# Editing a minibinder against HupJ

The target is hydrogenase expression/formation protein HupJ from Bradyrhizobium diazoefficiens.

Target sequence: MTGSAPNPDADAVAWGDLLAGSYREIGERAMRDLPIYNDALGVEAVGFRAFNGTIVGIMVTPWFMNVVLPASAVAQATSGATARIRFPAGDIEFTISEVGQIGRIASCSLFSPMFQFADMDAARATAEAALAELMLPADSEEAVRRREPATTPIDRRNFLRGTLTERRG

Starting binder: ERERIPAEAISNAELIMHFYDDPSEPDDDSVKAFLIMRYNDDGGEYQERHLFVRLRFDEDGKPYLEVLEER

This is the structural model for those sequences.
Amino acid sequence: MTGSAPNPDADAVAWGDLLAGSYREIGERAMRDLPIYNDALGVEAVGFRAFNGTIVGIMVTPWFMNVVLPASAVAQATSGATARIRFPAGDIEFTISEVGQIGRIASCSLFSPMFQFADMDAARATAEAALAELMLPADSEEAVRRREPATTPIDRRNFLRGTLTERRG
Amino acid sequence: ERERIPAEAISNAELIMHFYDDPSEPDDDSVKAFLIMRYNDDGGEYQERHLFVRLRFDEDGKPYLEVLEER
């Protein structure tokens, strides 16, 4: 065979599996001794796929669930910095770090710690749901308009801005 | 001496951890992370700290996070 065609989804899965291996090593080396370690869980790469010329997926571990991308997904990724990455659901802030031989990654926390999850089936289902939500517009004017039966001609940006600001609980 | 965040504080806070390696210290195999720690203090006020930490074990073998830098 002279070469295989690119398969970006398979490449994404492979990258996620390599990253999962690194977190398994961290878990065995150190994290299993911390009180935040949920013994009912393991490390699993969930839903890794090609996305906008890069890779996205969710990493599930006994101590966190994070959205992850390779840091090459951002133009000026330096370790320890933050970057905003656009998803259909909105702009999400990520932290850049370097993980062993994987290189630099961008991570966004969904859960930490993980004690609400009784087993990997529950954690995986939540990760899949979270990834699906990232890919659907949640707070766009189109999403809000489609959910409501009518729109007013009055500008409601101040109301929405206030609502978002007062989302404390 | 650097600040220590004990296991009890870890258990009572929301921790967002982004692990990293420090290539400038290749002989240091300790687990290091950038940590966002969110909790309510003794007065009930919300606190959020942004810390570079590493995992250590005290003389009794109990884990804690050693603060390397606060951002």

All structures and binding outcomes here are computed predictions, not measurements.

## Step 1: Ala7Pro and Phe19Leu

Q: The starting binder has no reliable pose on the target, so its contacts are unknown. What do Ala7Pro in its first helix and Phe19Leu in its second strand do?

A: Predicted binding is reduced, and the start remains the current lead. Proline may strain the helix, or leucine may offer too little surface.

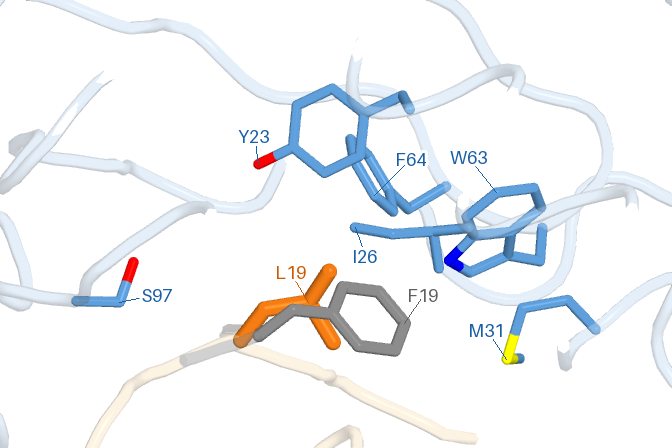
Phe19Leu near target Tyr23, Trp63 and Phe64, with the old side chain gray, the new one orange and target residues blue. In every panel, a dashed line is a polar contact in that particular model; the text counts only contacts that most of the models share.

## Step 2: Ala7Phe and His18Gln

Q: What if Ala7Phe adds a ring to the helix while His18Gln removes one from the second strand?

A: Predicted affinity is about the same, and the pose stays uncertain.

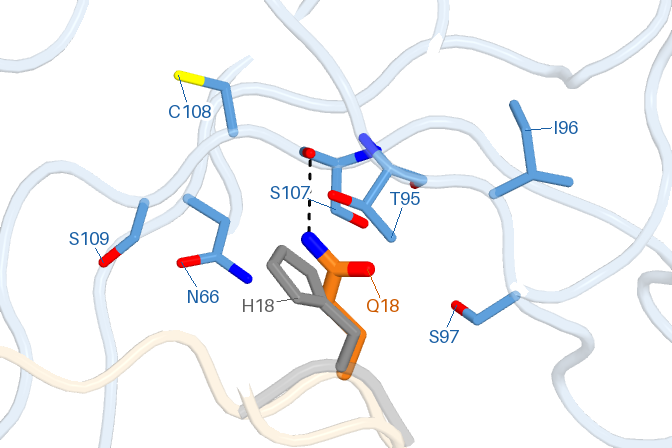
His18Gln near target Thr95, Ser107 and Cys108.

## Step 3: His18Tyr and Val31Ile

Q: How do two larger side chains fare, His18Tyr in the strand and Val31Ile in a loop?

A: Predicted binding is essentially unchanged, with no dependable contacts to interpret.

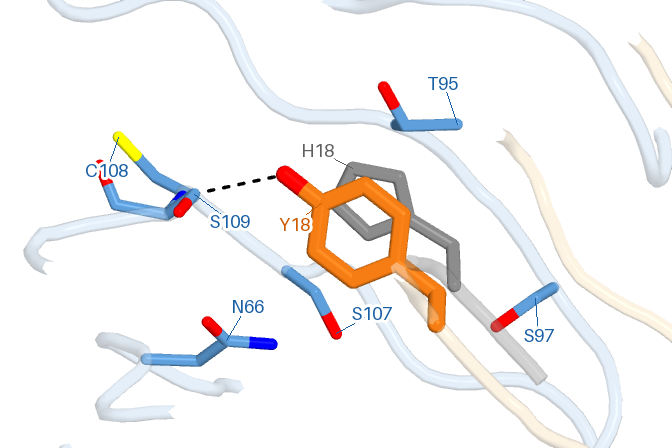
His18Tyr beside target Asn66, Thr95 and Ser107.

## Step 4: Tyr20Phe

Q: Tyr20Phe strips the hydroxyl from a ring in a binder loop. Does that matter?

A: Predicted affinity hardly moves, and the binder's placement remains unresolved.

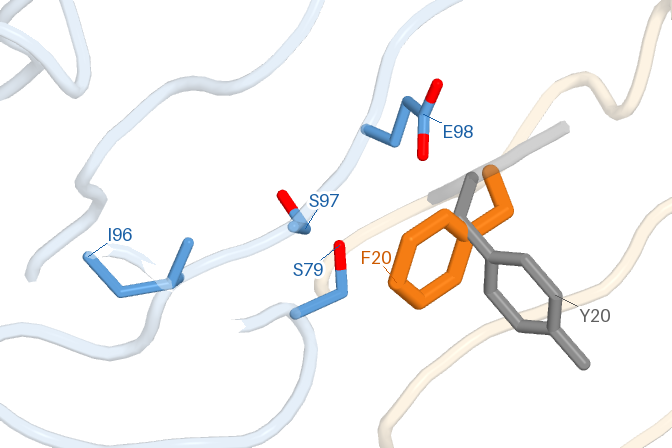
Tyr20Phe near target Ser79 and Glu98.

## Step 5: His18Tyr

Q: What does the strand edit His18Tyr do alone?

A: It gives a comparable predicted binder. The larger ring is not enough to settle a pose.

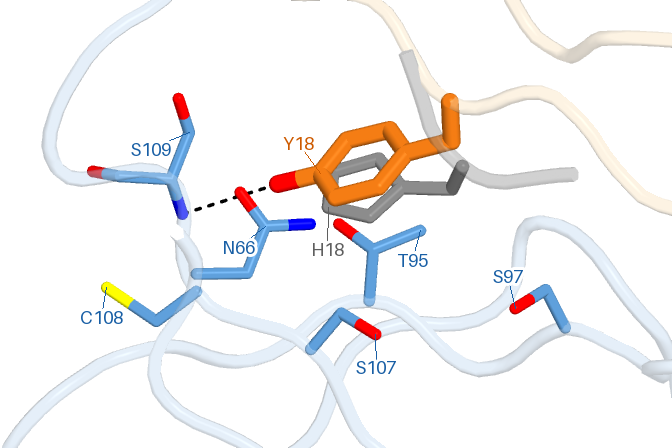
His18Tyr near target Thr95, Cys108 and Ser109.

## Step 6: Asp21Arg and Phe34Leu

Q: Asp21Arg reverses a loop charge, and Phe34Leu trims a side chain in the third strand. What follows?

A: Predicted affinity is lower. No trustworthy contacts explain why, and either edit could be responsible.

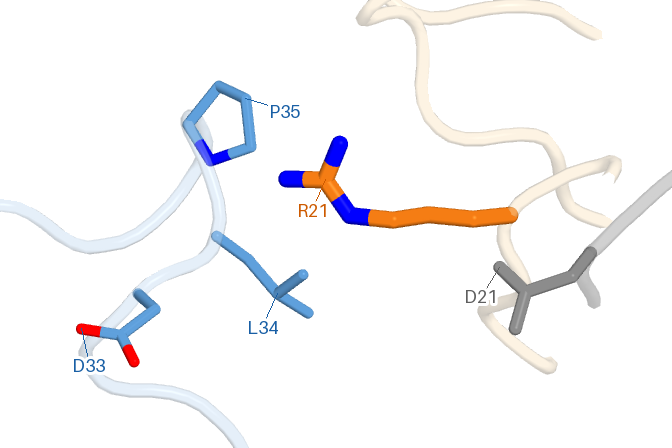
Asp21Arg near target Asp33, Leu34 and Pro35, with the old binder overlaid on the new pose.

## Step 7: Ile10Leu and Ser11Val

Q: In the first helix, Ile10Leu moves a side-chain branch and Ser11Val replaces a polar residue. How does the pair fare?

A: The modelled interface improves, making this the current lead. A pose emerges with binder Leu10 against target Leu34 and binder Val11 against target Pro35. Both probably suit this nonpolar loop, though neither can be credited alone.

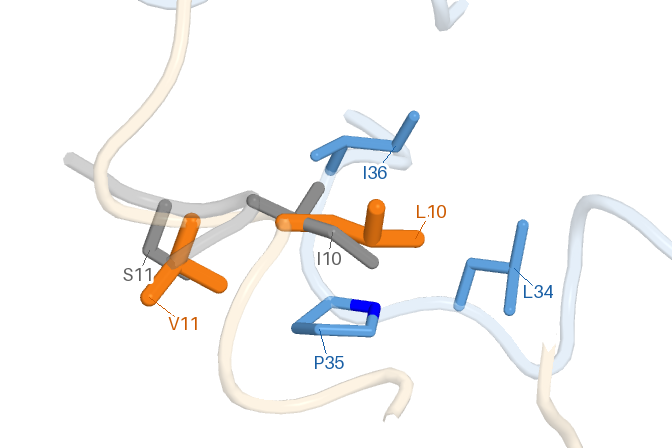
Ile10Leu and Ser11Val beside target Leu34, Pro35 and Ile36.

## Step 8: Phe57Lys

Q: Phe57, in the binder's fourth strand, grazes target Arg29, Ala30 and Asp33. What does Phe57Lys do?

A: Predicted affinity is much higher, and the edit joins the current lead. Lys57 rests against target Asp33 and forms a salt bridge with it, so a complementary charge seems more useful here than a loosely held ring. The binder's helix also gains contact with target Ile36 and Phe115.

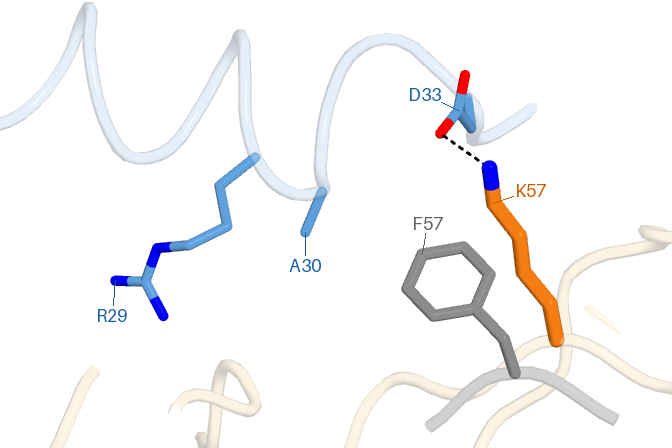
Phe57Lys beside target Arg29, Ala30 and Asp33.

## Step 9: Glu14Asp

Q: Binder Glu14, in the second strand, only brushes target Ser112. What if Glu14Asp shortens it?

A: Predicted binding is about level, so Glu14 stays. Asp14 pairs with target Arg161, but this salt bridge brings no evident net benefit.

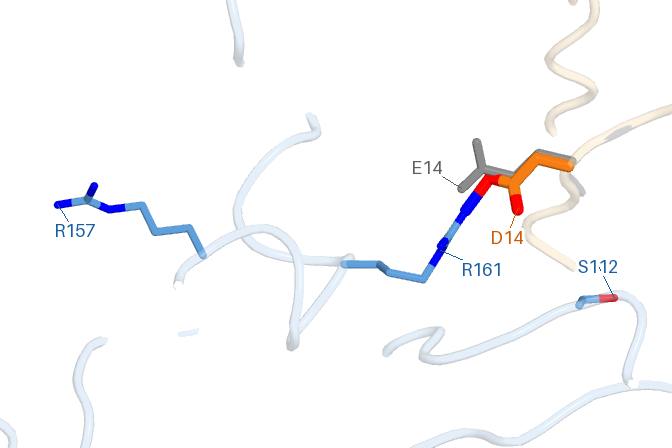
Glu14Asp near target Ser112, Arg157 and Arg161.

## Step 10: Leu55Ile

Q: Leu55, in the binder's fourth strand, lies against target Leu34. Does Leu55Ile make a difference?

A: The variant is a better predicted binder and becomes the current lead. Ile55 touches target Ala30 as well as Leu34, suggesting that branching nearer the backbone fits this nonpolar patch more closely.

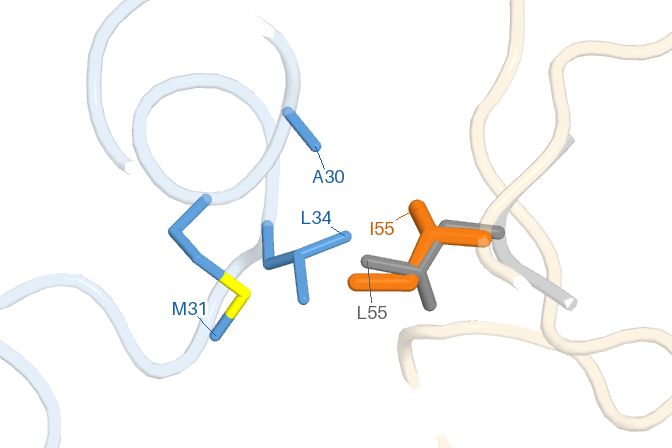
Leu55Ile beside target Ala30, Met31 and Leu34.

## Step 11: Val11Ile and Tyr20Gln

Q: The binder's helical Val11 meets target Pro35 and Phe115, and its loop Tyr20 meets target Ser79. What comes of Val11Ile with Tyr20Gln?

A: Predicted affinity is similar, and neither is kept. Ile11 retains only target Pro35, while Gln20 hydrogen-bonds to target Ser79 and the Glu98 backbone. Gains and losses may cancel.

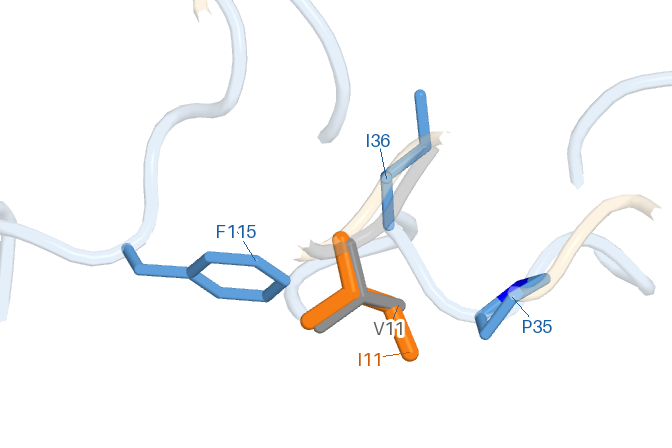
Val11Ile near target Pro35, Ile36 and Phe115.

## Step 12: Glu14His

Q: Glu14His puts a mostly neutral ring where the binder's glutamate skims target Ser112. What is the effect?

A: The modelled interface deteriorates. His14 makes the same faint contact, but binder Met17 loses a backbone hydrogen bond to target Asn66, and binder His18 loses its packing with target Cys108. Since aspartate is tolerated, negative charge may help seat this strand.

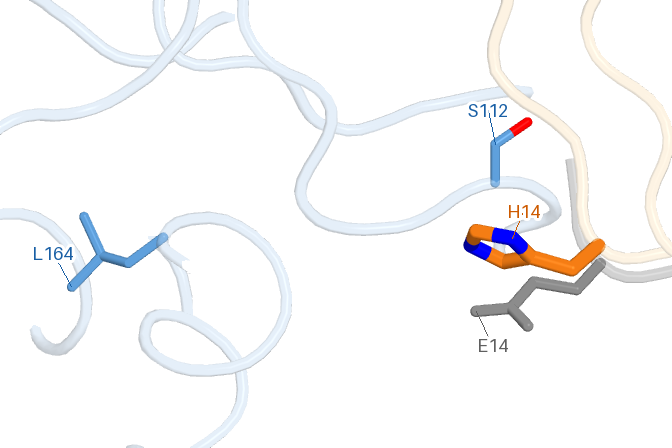
Glu14His near target Ser112 and Leu164.

## Step 13: Asp21His

Q: Binder loop residue Asp21 hydrogen-bonds to the target backbone at Glu98 and Gly100. How does Asp21His compare?

A: Predicted binding is little changed, and the current lead stands. His21 leans on target Glu98 without either bond, so those bonds appear replaceable.

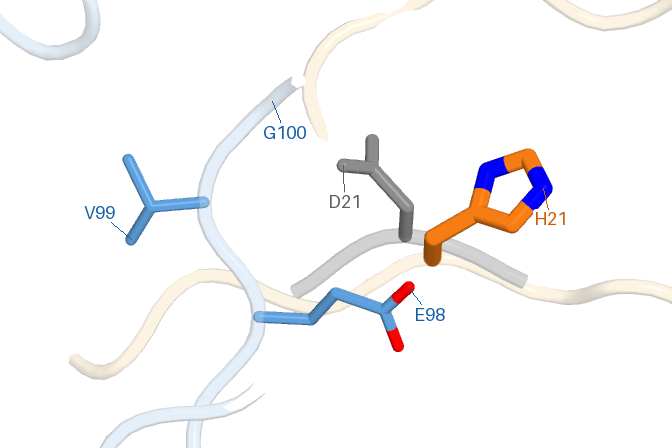
Asp21His beside target Glu98, Val99 and Gly100.

## Step 14: Arg71Trp

Q: The binder's terminal Arg71 makes slight contact with target Ser79 and Gly80. What about Arg71Trp?

A: Predicted affinity holds roughly steady, and the edit is dropped. Trp71 finds no lasting partner, probably because this position is peripheral.

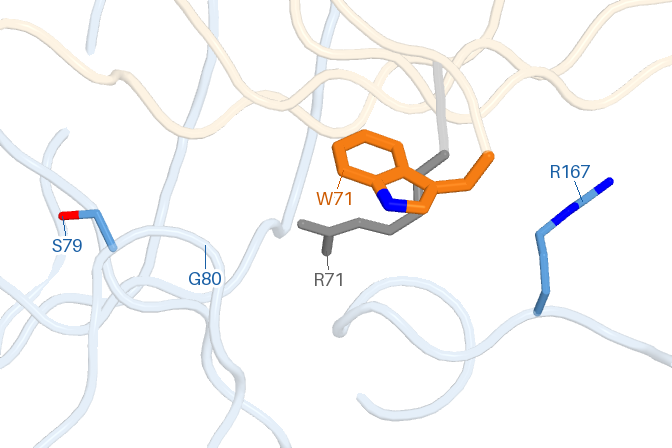
Arg71Trp with target Ser79, Gly80 and Arg167.

## Step 15: Asp21Tyr

Q: What if Asp21Tyr places a large ring where the binder loop bonds to target Glu98 and Gly100?

A: The result is a similar predicted binder, so Asp21 remains. Tyr21 bonds to both and reaches target Glu25, Ile26 and Arg29. However, binder Val11 loses target Phe115, and binder Met17 loses target Met31 and Phe64, which may offset the additions.

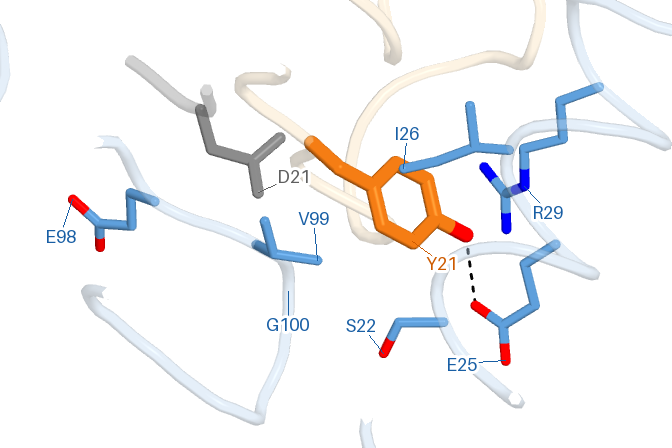
Asp21Tyr near target Glu25, Ile26 and Arg29, with the old binder overlaid on the new pose.

## Step 16: Ala9Pro

Q: Ala9, in the binder's first helix, has no consistent target contact. What does Ala9Pro do?

A: Predicted binding is reduced. Pro9 has no steady partner either, but binder Leu10 loses target Ile36, and binder Leu15 stops packing against target Ser112 and Pro113. Proline lacks a backbone amide hydrogen and may distort the helix, shifting nearby residues.

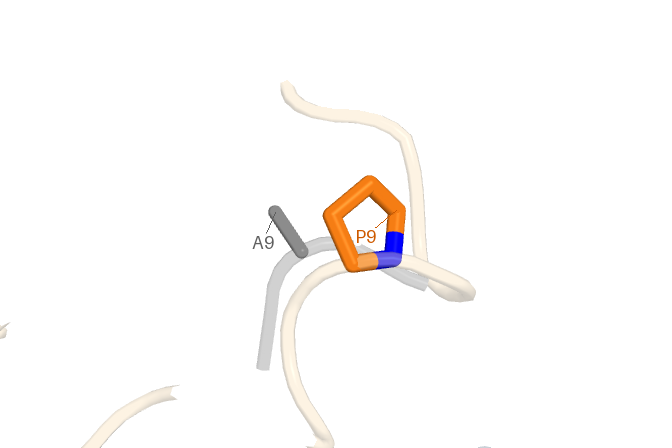
Ala9Pro, with no target residue near enough to draw.

## Step 17: Ala13Tyr and Glu14Phe

Q: Binder Ala13, in a loop, lightly touches target Ser112 and Pro113, and neighboring Glu14 grazes that serine. How do Ala13Tyr and Glu14Phe fare together?

A: They make a far poorer predicted binder. Tyr13 reaches target Arg168, and Phe14 meets target Ser112, Leu160 and Leu164, but packing elsewhere with target Pro113 and Phe115 is lost. Added bulk, lost charge or both could be the cause.

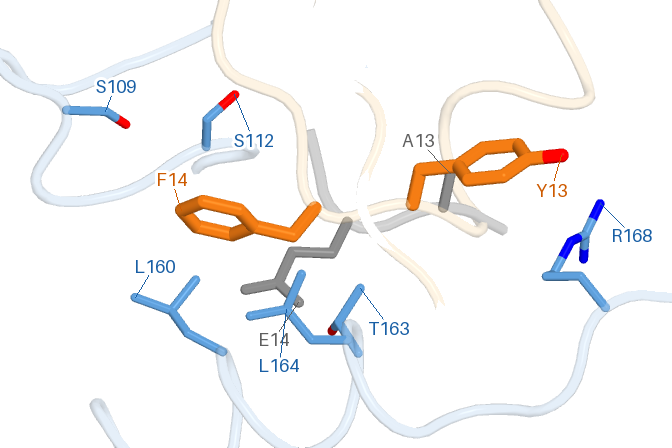
Ala13Tyr and Glu14Phe near target Ser112, Leu160, Leu164 and Arg168.

## Step 18: Pro63Lys

Q: Pro63, in the binder's fifth strand, rests on target Leu34. What happens with Pro63Lys?

A: The modelled interface deteriorates sharply, even though Lys63 forms a salt bridge with target Asp33 and hydrogen bonds to the target backbone at Arg29 and Ala30. Binder Val11, Met17 and His18 lose target Phe115, Phe64 and Cys108, respectively. Proline's rigidity may support the wider fit.

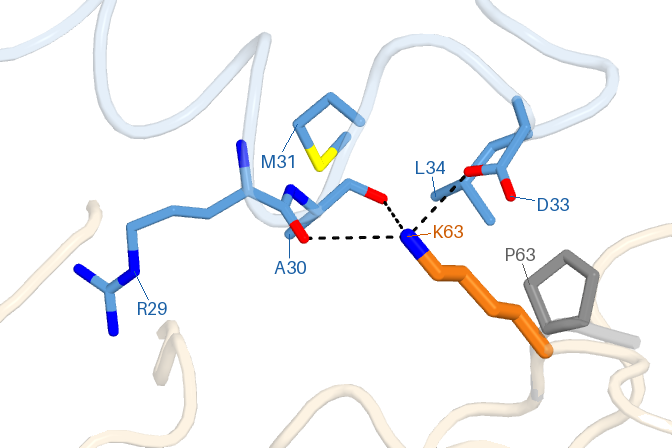
Pro63Lys beside target Arg29, Ala30, Asp33 and Leu34.

## Step 19: His18Phe

Q: Binder His18, in the second strand, hydrogen-bonds to target Thr95 and Ser107 and also touches Cys108. What does His18Phe change?

A: Predicted affinity is lower. Phe18 contacts all three plus target Ser109, but cannot make the hydrogen bonds, which likely explains the drop. Glutamine and tyrosine, tolerated earlier, are both polar and were tried only without a settled pose.

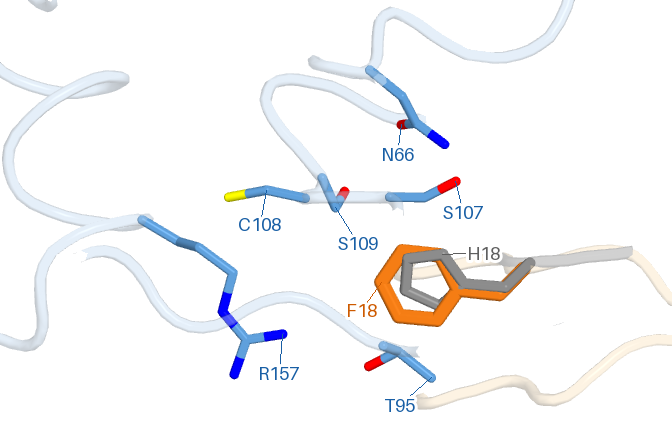
His18Phe beside target Thr95, Ser107, Cys108 and Ser109.

## What HupJ wants from a binder

The best design carries Ile10Leu, Ser11Val, Leu55Ile and Phe57Lys, and is a far better predicted binder than the start, with a confidently modelled interface.

Final binder: ERERIPAEALVNAELIMHFYDDPSEPDDDSVKAFLIMRYNDDGGEYQERHLFVRIRKDEDGKPYLEVLEER

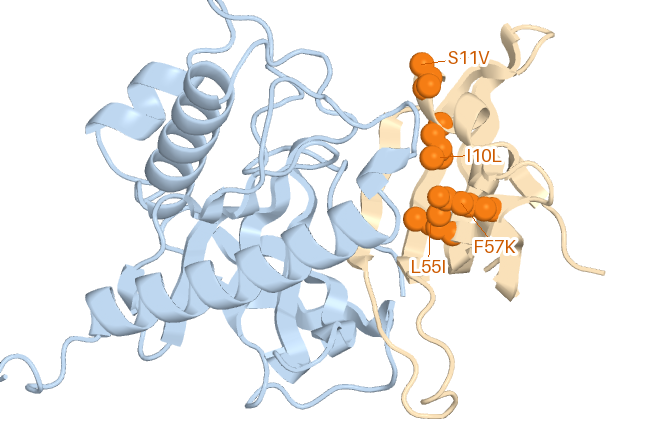
The whole final complex, with the target pale blue, the binder pale orange and side chains that differ from the start as orange spheres.

The predictions favor aliphatic side chains around the target's Leu34, Pro35 and Ile36 loop: leucine and valine together at binder positions 10 and 11, and isoleucine at 55, which also reaches target Ala30. At binder position 57, they strongly favor a positive lysine facing target Asp33.

The binder's second strand carries much of the remaining modelled interface. Its Leu15 pairs backbones with target Ser112, its Met17 and Phe19 cover a hydrophobic patch including target Met31 and Phe64, and its position 18 appears to need hydrogen bonds to target Thr95 and Ser107. An acidic residue is preferred at binder position 14, while 21 and 71 tolerate some variety.

The predictions argue against proline in the binder's first helix, paired aromatic rings at 13 and 14, and trading its Pro63 for lysine. New local contacts bring no predicted gain in several variants that lose established packing elsewhere, so each edit is best judged across the whole interface.